Researcher: The starting design is an 88-residue minibinder against a thioesterase from Pseudomonadota.

Target sequence: MKFSLPQKKVFLHSSNITVNWGDMDALGHVNNTMYFRYMETARVNWLNSLGIKLGENNQSFIIVNAFCEFLAPLTYPQTLEIKTFISKMGNTSIDISHDLEIEDQDQKPNLIANGFVTCVWFDFKENKSASLPTVLTDLFRNLK

Starting binder sequence: RDLRLAAYRSGNAVTEELYDGDDVLFQMRLESDGGRFRLAEAEPVRDFDDDPVRILDFAASGDSAYAELEADGRIAGMLINAAWALRR

Predicted starting complex, target first:
Amino acid sequence: MKFSLPQKKVFLHSSNITVNWGDMDALGHVNNTMYFRYMETARVNWLNSLGIKLGENNQSFIIVNAFCEFLAPLTYPQTLEIKTFISKMGNTSIDISHDLEIEDQDQKPNLIANGFVTCVWFDFKENKSASLPTVLTDLFRNLK
Amino acid sequence: RDLRLAAYRSGNAVTEELYDGDDVLFQMRLESDGGRFRLAEAEPVRDFDDDPVRILDFAASGDSAYAELEADGRIAGMLINAAWALRR
């Protein structure tokens, strides 16, 4: 079964993330794989804001797939604003998208990357997917 | 363009596809071989002359694979994790 990137998405959370000096490679730019780590941090920050503790009761999100379009390079000491959106929720899975932005001196946000990830709630003790935490299902009931 | 990502499982293989509209730009398929994943297929769509997809980087480790792609001056990364598919 195929799906498209979201035509409709609902804003969830915004995180500010600082690029660290050590995130850059020898060419003086943040390695593109680091963008996925920044997006993961934004998701963790969002989940923390809901009181969801990853790893508690041997359960956490795992990534099934992810995508990121790299629109502009990053360098230290830039600060990202990462906006987190939801586009779809299943019984055990959630589709999340991210806009990665840097605000220039003109106060105009520059989109420097956009991303998408499908996450599955996983029980590591039972080694299988599990129903999403009720905090999430209650939250998204109002988004229908 | 309207980029889309799809991933699906068929037996011991996991496939991830990048679309522009209804056109597949790139496909990556991982197959389990004795408990290790290997790239079985990675190709741009051959009939997509206007915007050929070029592989800039590729890595596979354990149950995950990553491809970095370029099309029409746009650079994108695709990641797939097959661990959930193999444990069933």

How does it sit?

Modeller: Structures and changes in binding here are all computed, and none is measured. The binder's seventh strand runs along a target strand, with binder Ile75, Gly77, Leu79 and Asn81 making backbone hydrogen bonds to target Phe70, Cys68, Ala66 and Val64, respectively. Binder Arg74 forms a salt bridge with target Glu69.

Binder Leu3, Leu5, Leu18 and Ala76 gather around target Phe67, while binder Tyr66 and Glu68 meet a target helix carrying Asn32, Thr33 and Phe36. The binder's own helix sets Trp84 against target Ile62 and Val64, and its first two strands reach the target's N-terminal loop.

Researcher: What does p.Tyr8Glu do in the binder's first strand?

Modeller: It is predicted to be neutral. Tyrosine and glutamate both only graze target Met1, so trading a ring for a charge probably matters little at this edge. The starting design remains the incumbent.

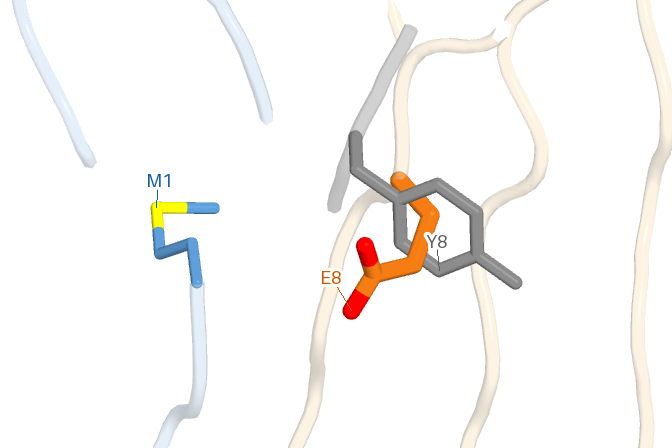
Binder replacement p.Tyr8Glu near target Met1, with the old side chain in gray, the new one in orange and target residues in blue. Each close-up shows one of several predicted models, with close polar atoms joined by dashes; a bond that most other predictions lack is treated as absent in the text.

Researcher: And p.Ile75Phe, in the seventh strand?

Modeller: It scores level with the incumbent, so Ile75 stays. Either residue rests against target Phe70 and hydrogen bonds to it through the backbone. The larger ring apparently adds little to what isoleucine supplies.

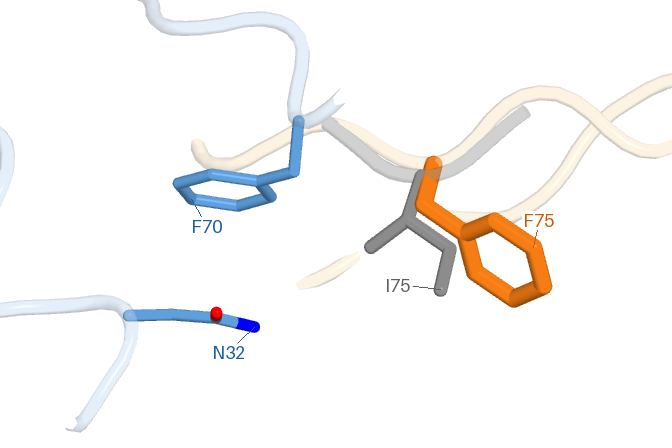
Binder replacement p.Ile75Phe with target Asn32 and Phe70.

Researcher: What about p.Ala76Phe, next door?

Modeller: This replacement is predicted to be beneficial and joins the incumbent. Alanine touched target Phe67, whereas phenylalanine lies against target Glu69, plausibly covering the nonpolar stem of that side chain. The gain comes even though binder Leu3 and Leu18 leave target Phe67 and binder Arg87 loses its hydrogen bond to target Asn127.

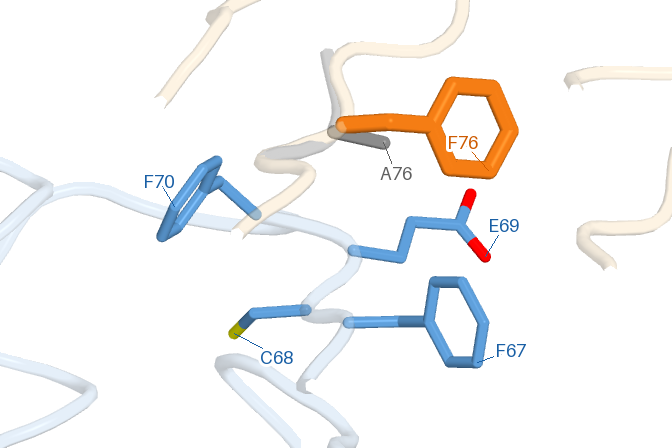
Binder replacement p.Ala76Phe beside target Phe67 and Glu69.

Researcher: Suppose that ring gains a hydroxyl, with p.Phe76Tyr?

Modeller: That scores below the incumbent, and Phe76 is retained. Tyrosine touches target Phe67 as well as Glu69, and binder Leu18 returns to Phe67, so added contact is no guarantee of improvement. The hydroxyl may be costly to shield from water here, or may shift how the ring sits.

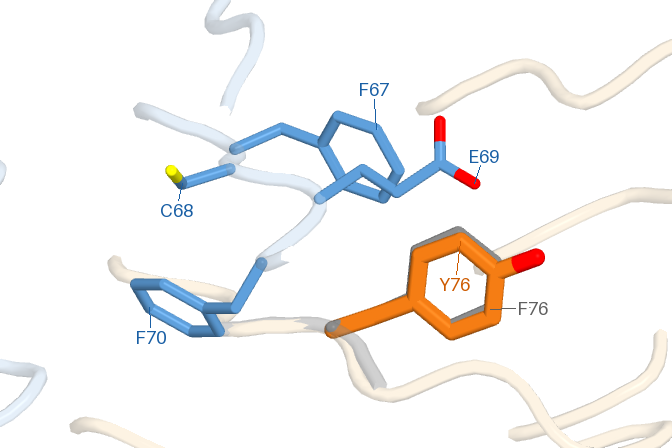
Binder replacement p.Phe76Tyr beside target Phe67 and Glu69.

Researcher: How does p.Leu79Gln fare, further along the strand?

Modeller: The prediction is neutral, leaving Leu79 in place. Glutamine preserves the backbone hydrogen bond to target Ala66 and also nestles against that residue. Backbone pairing needs no particular side chain, which may be why a polar one is tolerated.

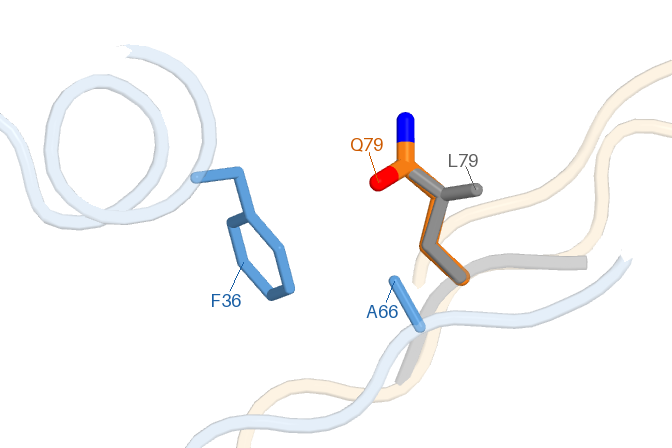
Binder replacement p.Leu79Gln with target Phe36 and Ala66.

Researcher: What happens with p.Trp84Ala in the binder's helix?

Modeller: It scores above the incumbent and is carried forward. Alanine still meets target Ile62 and Val64, so this hydrophobic patch can be reached without a bulky ring. Elsewhere, binder Met78 gains contact with target Phe67, and binder Tyr8 and Glu17 engage target Lys2, the latter through a salt bridge. Removing the bulk may let the whole binder settle more comfortably.

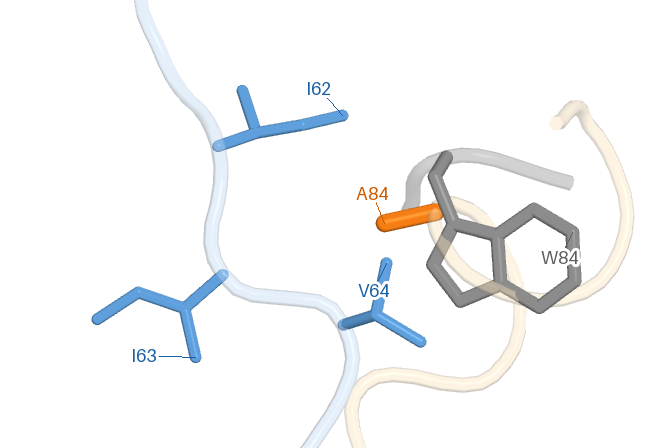
Binder replacement p.Trp84Ala against target Ile62, Ile63 and Val64.

Researcher: Back in the seventh strand, what comes of p.Phe76Gln?

Modeller: It is predicted to be deleterious, so the incumbent stands. Glutamine keeps the contact with target Glu69, adds a hydrogen bond to it and touches target Phe67. However, binder Glu16 leaves Phe67 as Leu3 and Leu18 return, and the salt bridge to target Lys2 disappears. The new hydrogen bond seems a poor exchange for a nonpolar ring and the arrangement around it.

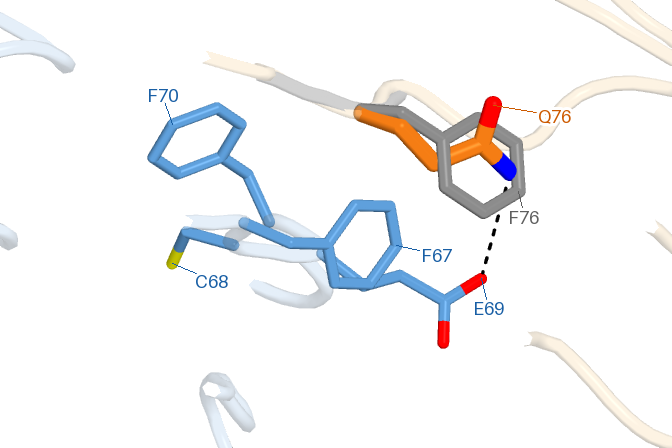
Binder replacement p.Phe76Gln beside target Phe67 and Glu69.

Researcher: And p.Leu79Ile, which only moves a branch in the side chain?

Modeller: The trial is predicted to be beneficial, and Ile79 enters the incumbent. Like leucine in the preceding design, isoleucine touches target Ala66 and bonds to its backbone, but it also reaches target Phe36. Branching close to the backbone suits a strand and probably directs hydrophobic surface toward that ring, a contact neither leucine nor glutamine makes.

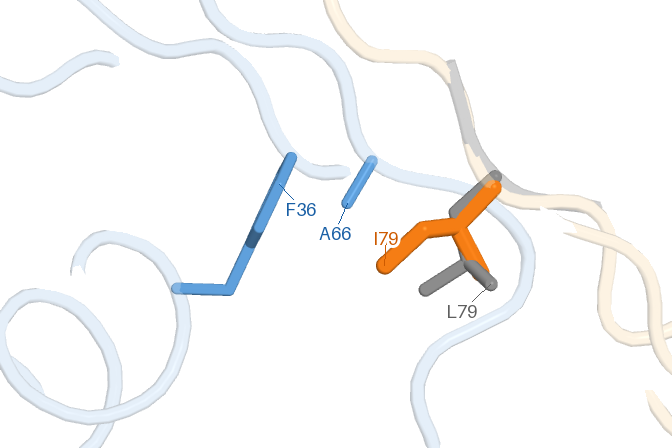
Binder replacement p.Leu79Ile with target Phe36 and Ala66.

Researcher: What does p.Arg4Ser do near the binder's N-terminus?

Modeller: It comes out neutral in the prediction and is not adopted. Arginine by now only brushes target Ser4, while the new serine contacts target Lys2. Binder Leu3 and Leu5 gain backbone hydrogen bonds to target Ser4 and Phe3, respectively. Ordering a loop at the end of a chain may cost about as much as those bonds return.

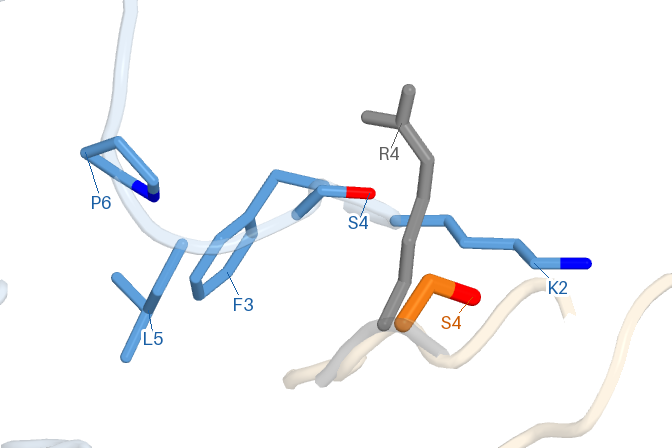
Binder replacement p.Arg4Ser near target Lys2, Phe3 and Ser4.

Researcher: What about p.Met78Leu, in the seventh strand?

Modeller: That scores far below the incumbent, so Met78 stays. Methionine lies against target Phe67, but leucine misses the ring and only skims target Ala66. Binder Ala7 and Glu16 also lose Phe67, although Leu18 regains it. Methionine's long, flexible side chain probably fits where a branched one cannot, despite their similar hydrophobicity.

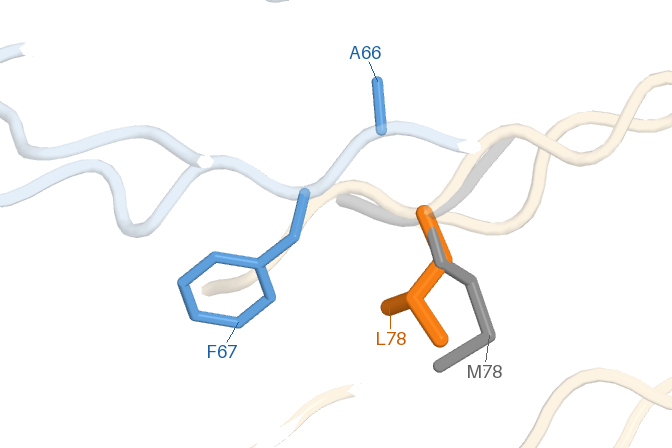
Binder replacement p.Met78Leu with target Ala66 and Phe67.

Researcher: How about shortening a side chain in the first strand, with p.Leu5Val?

Modeller: The predicted effect is deleterious, and Leu5 is kept. Valine still touches target Phe67, but binder Ala7 and Glu16 lose that ring while binder Phe76 comes into contact with it. Leucine's extra reach may help hold the ring among its neighbours.

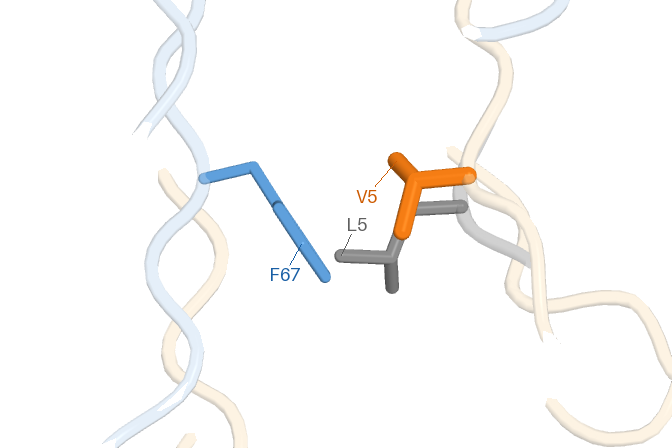
Binder replacement p.Leu5Val against target Phe67.

Researcher: And p.Tyr66Leu, in the binder's sixth strand?

Modeller: It is predicted to be strongly deleterious, so the incumbent is unchanged. Tyrosine rests against Thr33 and Phe36 of the target helix, whereas leucine retains only a glancing contact with Thr33. Binder Ala7 also loses target Phe67. A long, flat aromatic side chain seems suited to spanning the gap to this helix.

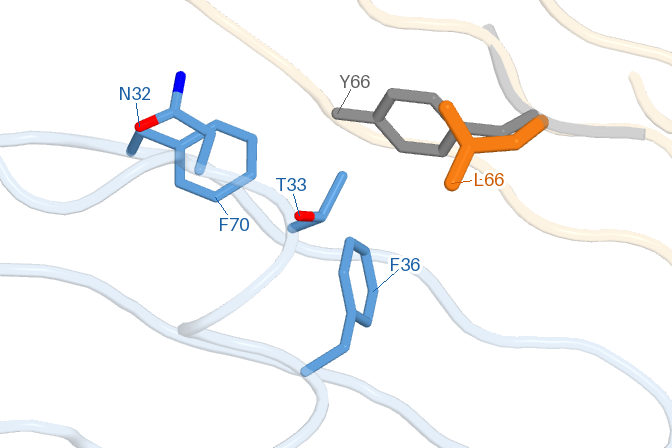
Binder replacement p.Tyr66Leu with target Asn32, Thr33, Phe36 and Phe70.

Researcher: Where does p.Phe76Asn land?

Modeller: Far below the incumbent's score, and Phe76 remains. Asparagine gives up target Glu69 and touches target Phe67, where binder Leu3 and Leu18 displace Ala7 and Glu16. Alanine, tyrosine, glutamine and asparagine here all touch Phe67, and each scores below phenylalanine. I infer that this position favors a large, wholly nonpolar ring directed at Glu69.

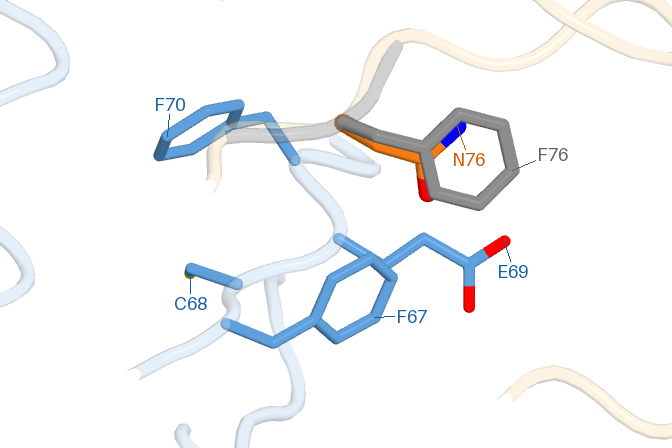
Binder replacement p.Phe76Asn beside target Phe67 and Glu69.

Researcher: What does p.Glu16Met do in the second strand?

Modeller: The replacement is predicted to be markedly deleterious and is dropped. Glutamate sits against target Phe67, while methionine finds no lasting contact with the target. The paired strand changes too: binder Ile79 loses its packing with target Ala66, and binder Asn81 loses a hydrogen bond to the backbone of target Ile63. Being beside an aromatic ring evidently need not call for a hydrophobic residue.

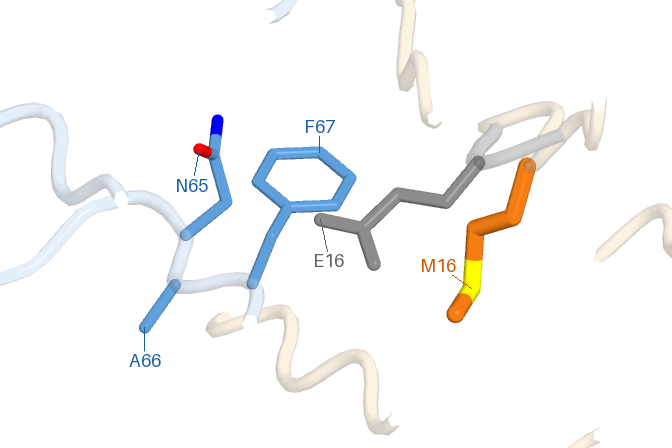
Binder replacement p.Glu16Met near target Asn65, Ala66 and Phe67.

Researcher: And p.Glu16Leu at the same position?

Modeller: It too scores far below the incumbent, so Glu16 stays. Leucine makes no stable target contact, and the same interactions of binder Ile79 and Asn81 vanish. Glutamate may lay its stem against target Phe67 while its charged tip stays in water, helping to position the binder. The contacts alone do not establish why both replacements are so costly.

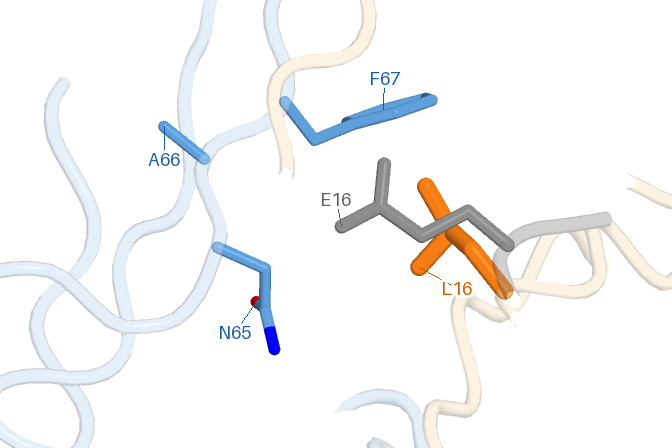
Binder replacement p.Glu16Leu near target Asn65, Ala66 and Phe67.

Researcher: What of p.Arg4Lys, which keeps the positive charge?

Modeller: It is predicted to be neutral, and the incumbent keeps Arg4. Both side chains make only marginal contact with target Ser4. With serine also tolerated, this position appears to depend little on length or charge.

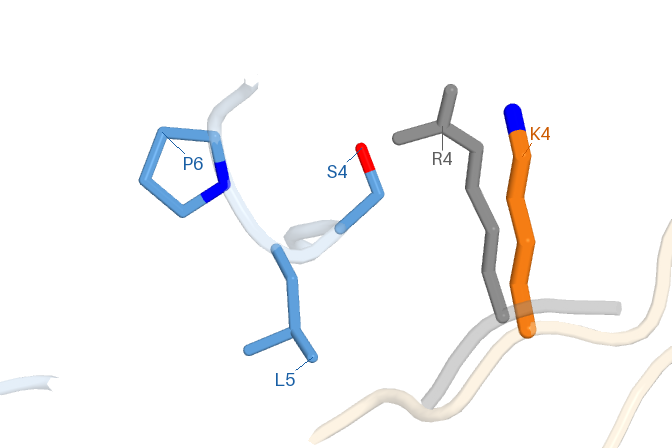
Binder replacement p.Arg4Lys near target Ser4, Leu5 and Pro6.

Researcher: How does p.Asn81Arg fare in the seventh strand?

Modeller: A large deleterious effect is predicted, so Asn81 is retained. Both residues pair with the backbone of target Val64. Asparagine also hydrogen bonds to the backbone of target Ile63, whereas arginine merely leans on that residue. The short amide probably has the reach and geometry to satisfy a backbone group that the longer side chain overshoots.

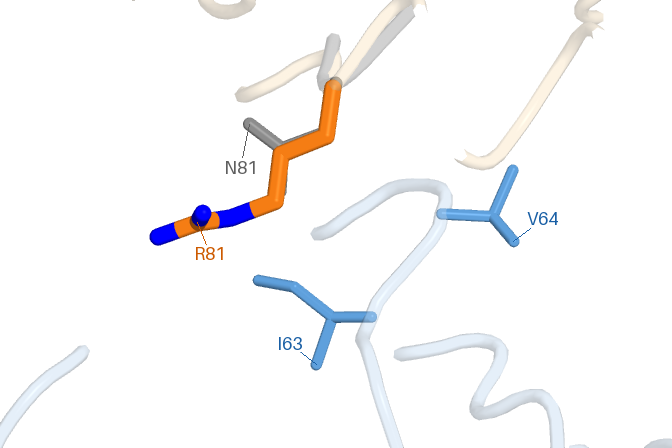
Binder replacement p.Asn81Arg with target Ile63 and Val64.

Researcher: And p.Ala85Asp, in the binder's helix?

Modeller: It scores below the incumbent and is not taken up. Alanine hardly reaches target Val64, while aspartate presses against it, and binder Arg88 loses contact with target Val120. Placing a carboxylate against a hydrophobic side chain likely costs it water without offering a polar partner.

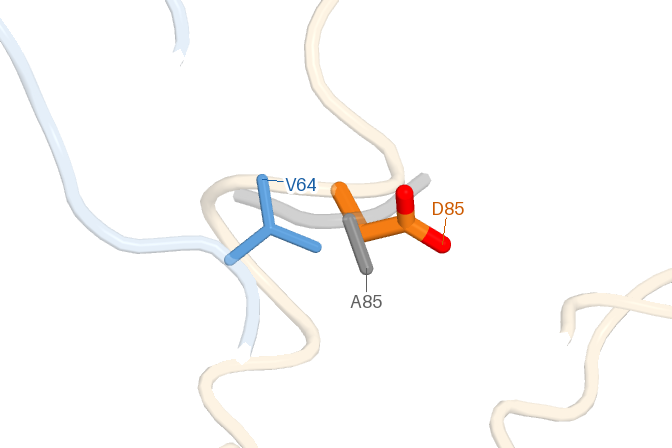
Binder replacement p.Ala85Asp beside target Val64.

Researcher: Which design comes out best overall?

Modeller: The one carrying p.Ala76Phe, p.Leu79Ile and p.Trp84Ala. It scores far above the starting design, and its interface is predicted with confidence.

Final binder sequence: RDLRLAAYRSGNAVTEELYDGDDVLFQMRLESDGGRFRLAEAEPVRDFDDDPVRILDFAASGDSAYAELEADGRIFGMIINAAAALRR

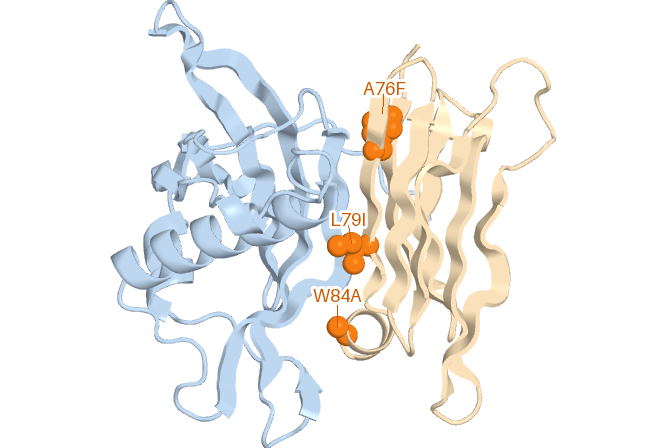
The whole final complex, with the target in pale blue, the binder in pale orange and side chains that differ from the start as orange spheres.

Researcher: What does this target want from a binder?

Modeller: The predictions favor a strand paired along target Val64 to Phe70, with closely fitted side chains on both faces. On one face, target Phe67 is best served by flexible methionine at binder position 78, leucine at 5 and glutamate at 16, while a nonpolar phenylalanine at 76 covers target Glu69. On the other, aromatic tyrosine at binder position 66 and branched isoleucine at 79 meet target Phe36. Binder position 81 favors a short amide that can bond to the backbone of target Ile63, and the helix favors small alanines at 84 and 85 near target Val64.

Binder positions 4, 8 and 75 tolerate the replacements tried. The predictions argue against polar groups at binder position 76, hydrophobic replacements at 16, a shorter side chain at 5, leucine at 66 or 78, arginine at 81, tryptophan's bulk at 84 and a negative charge at 85.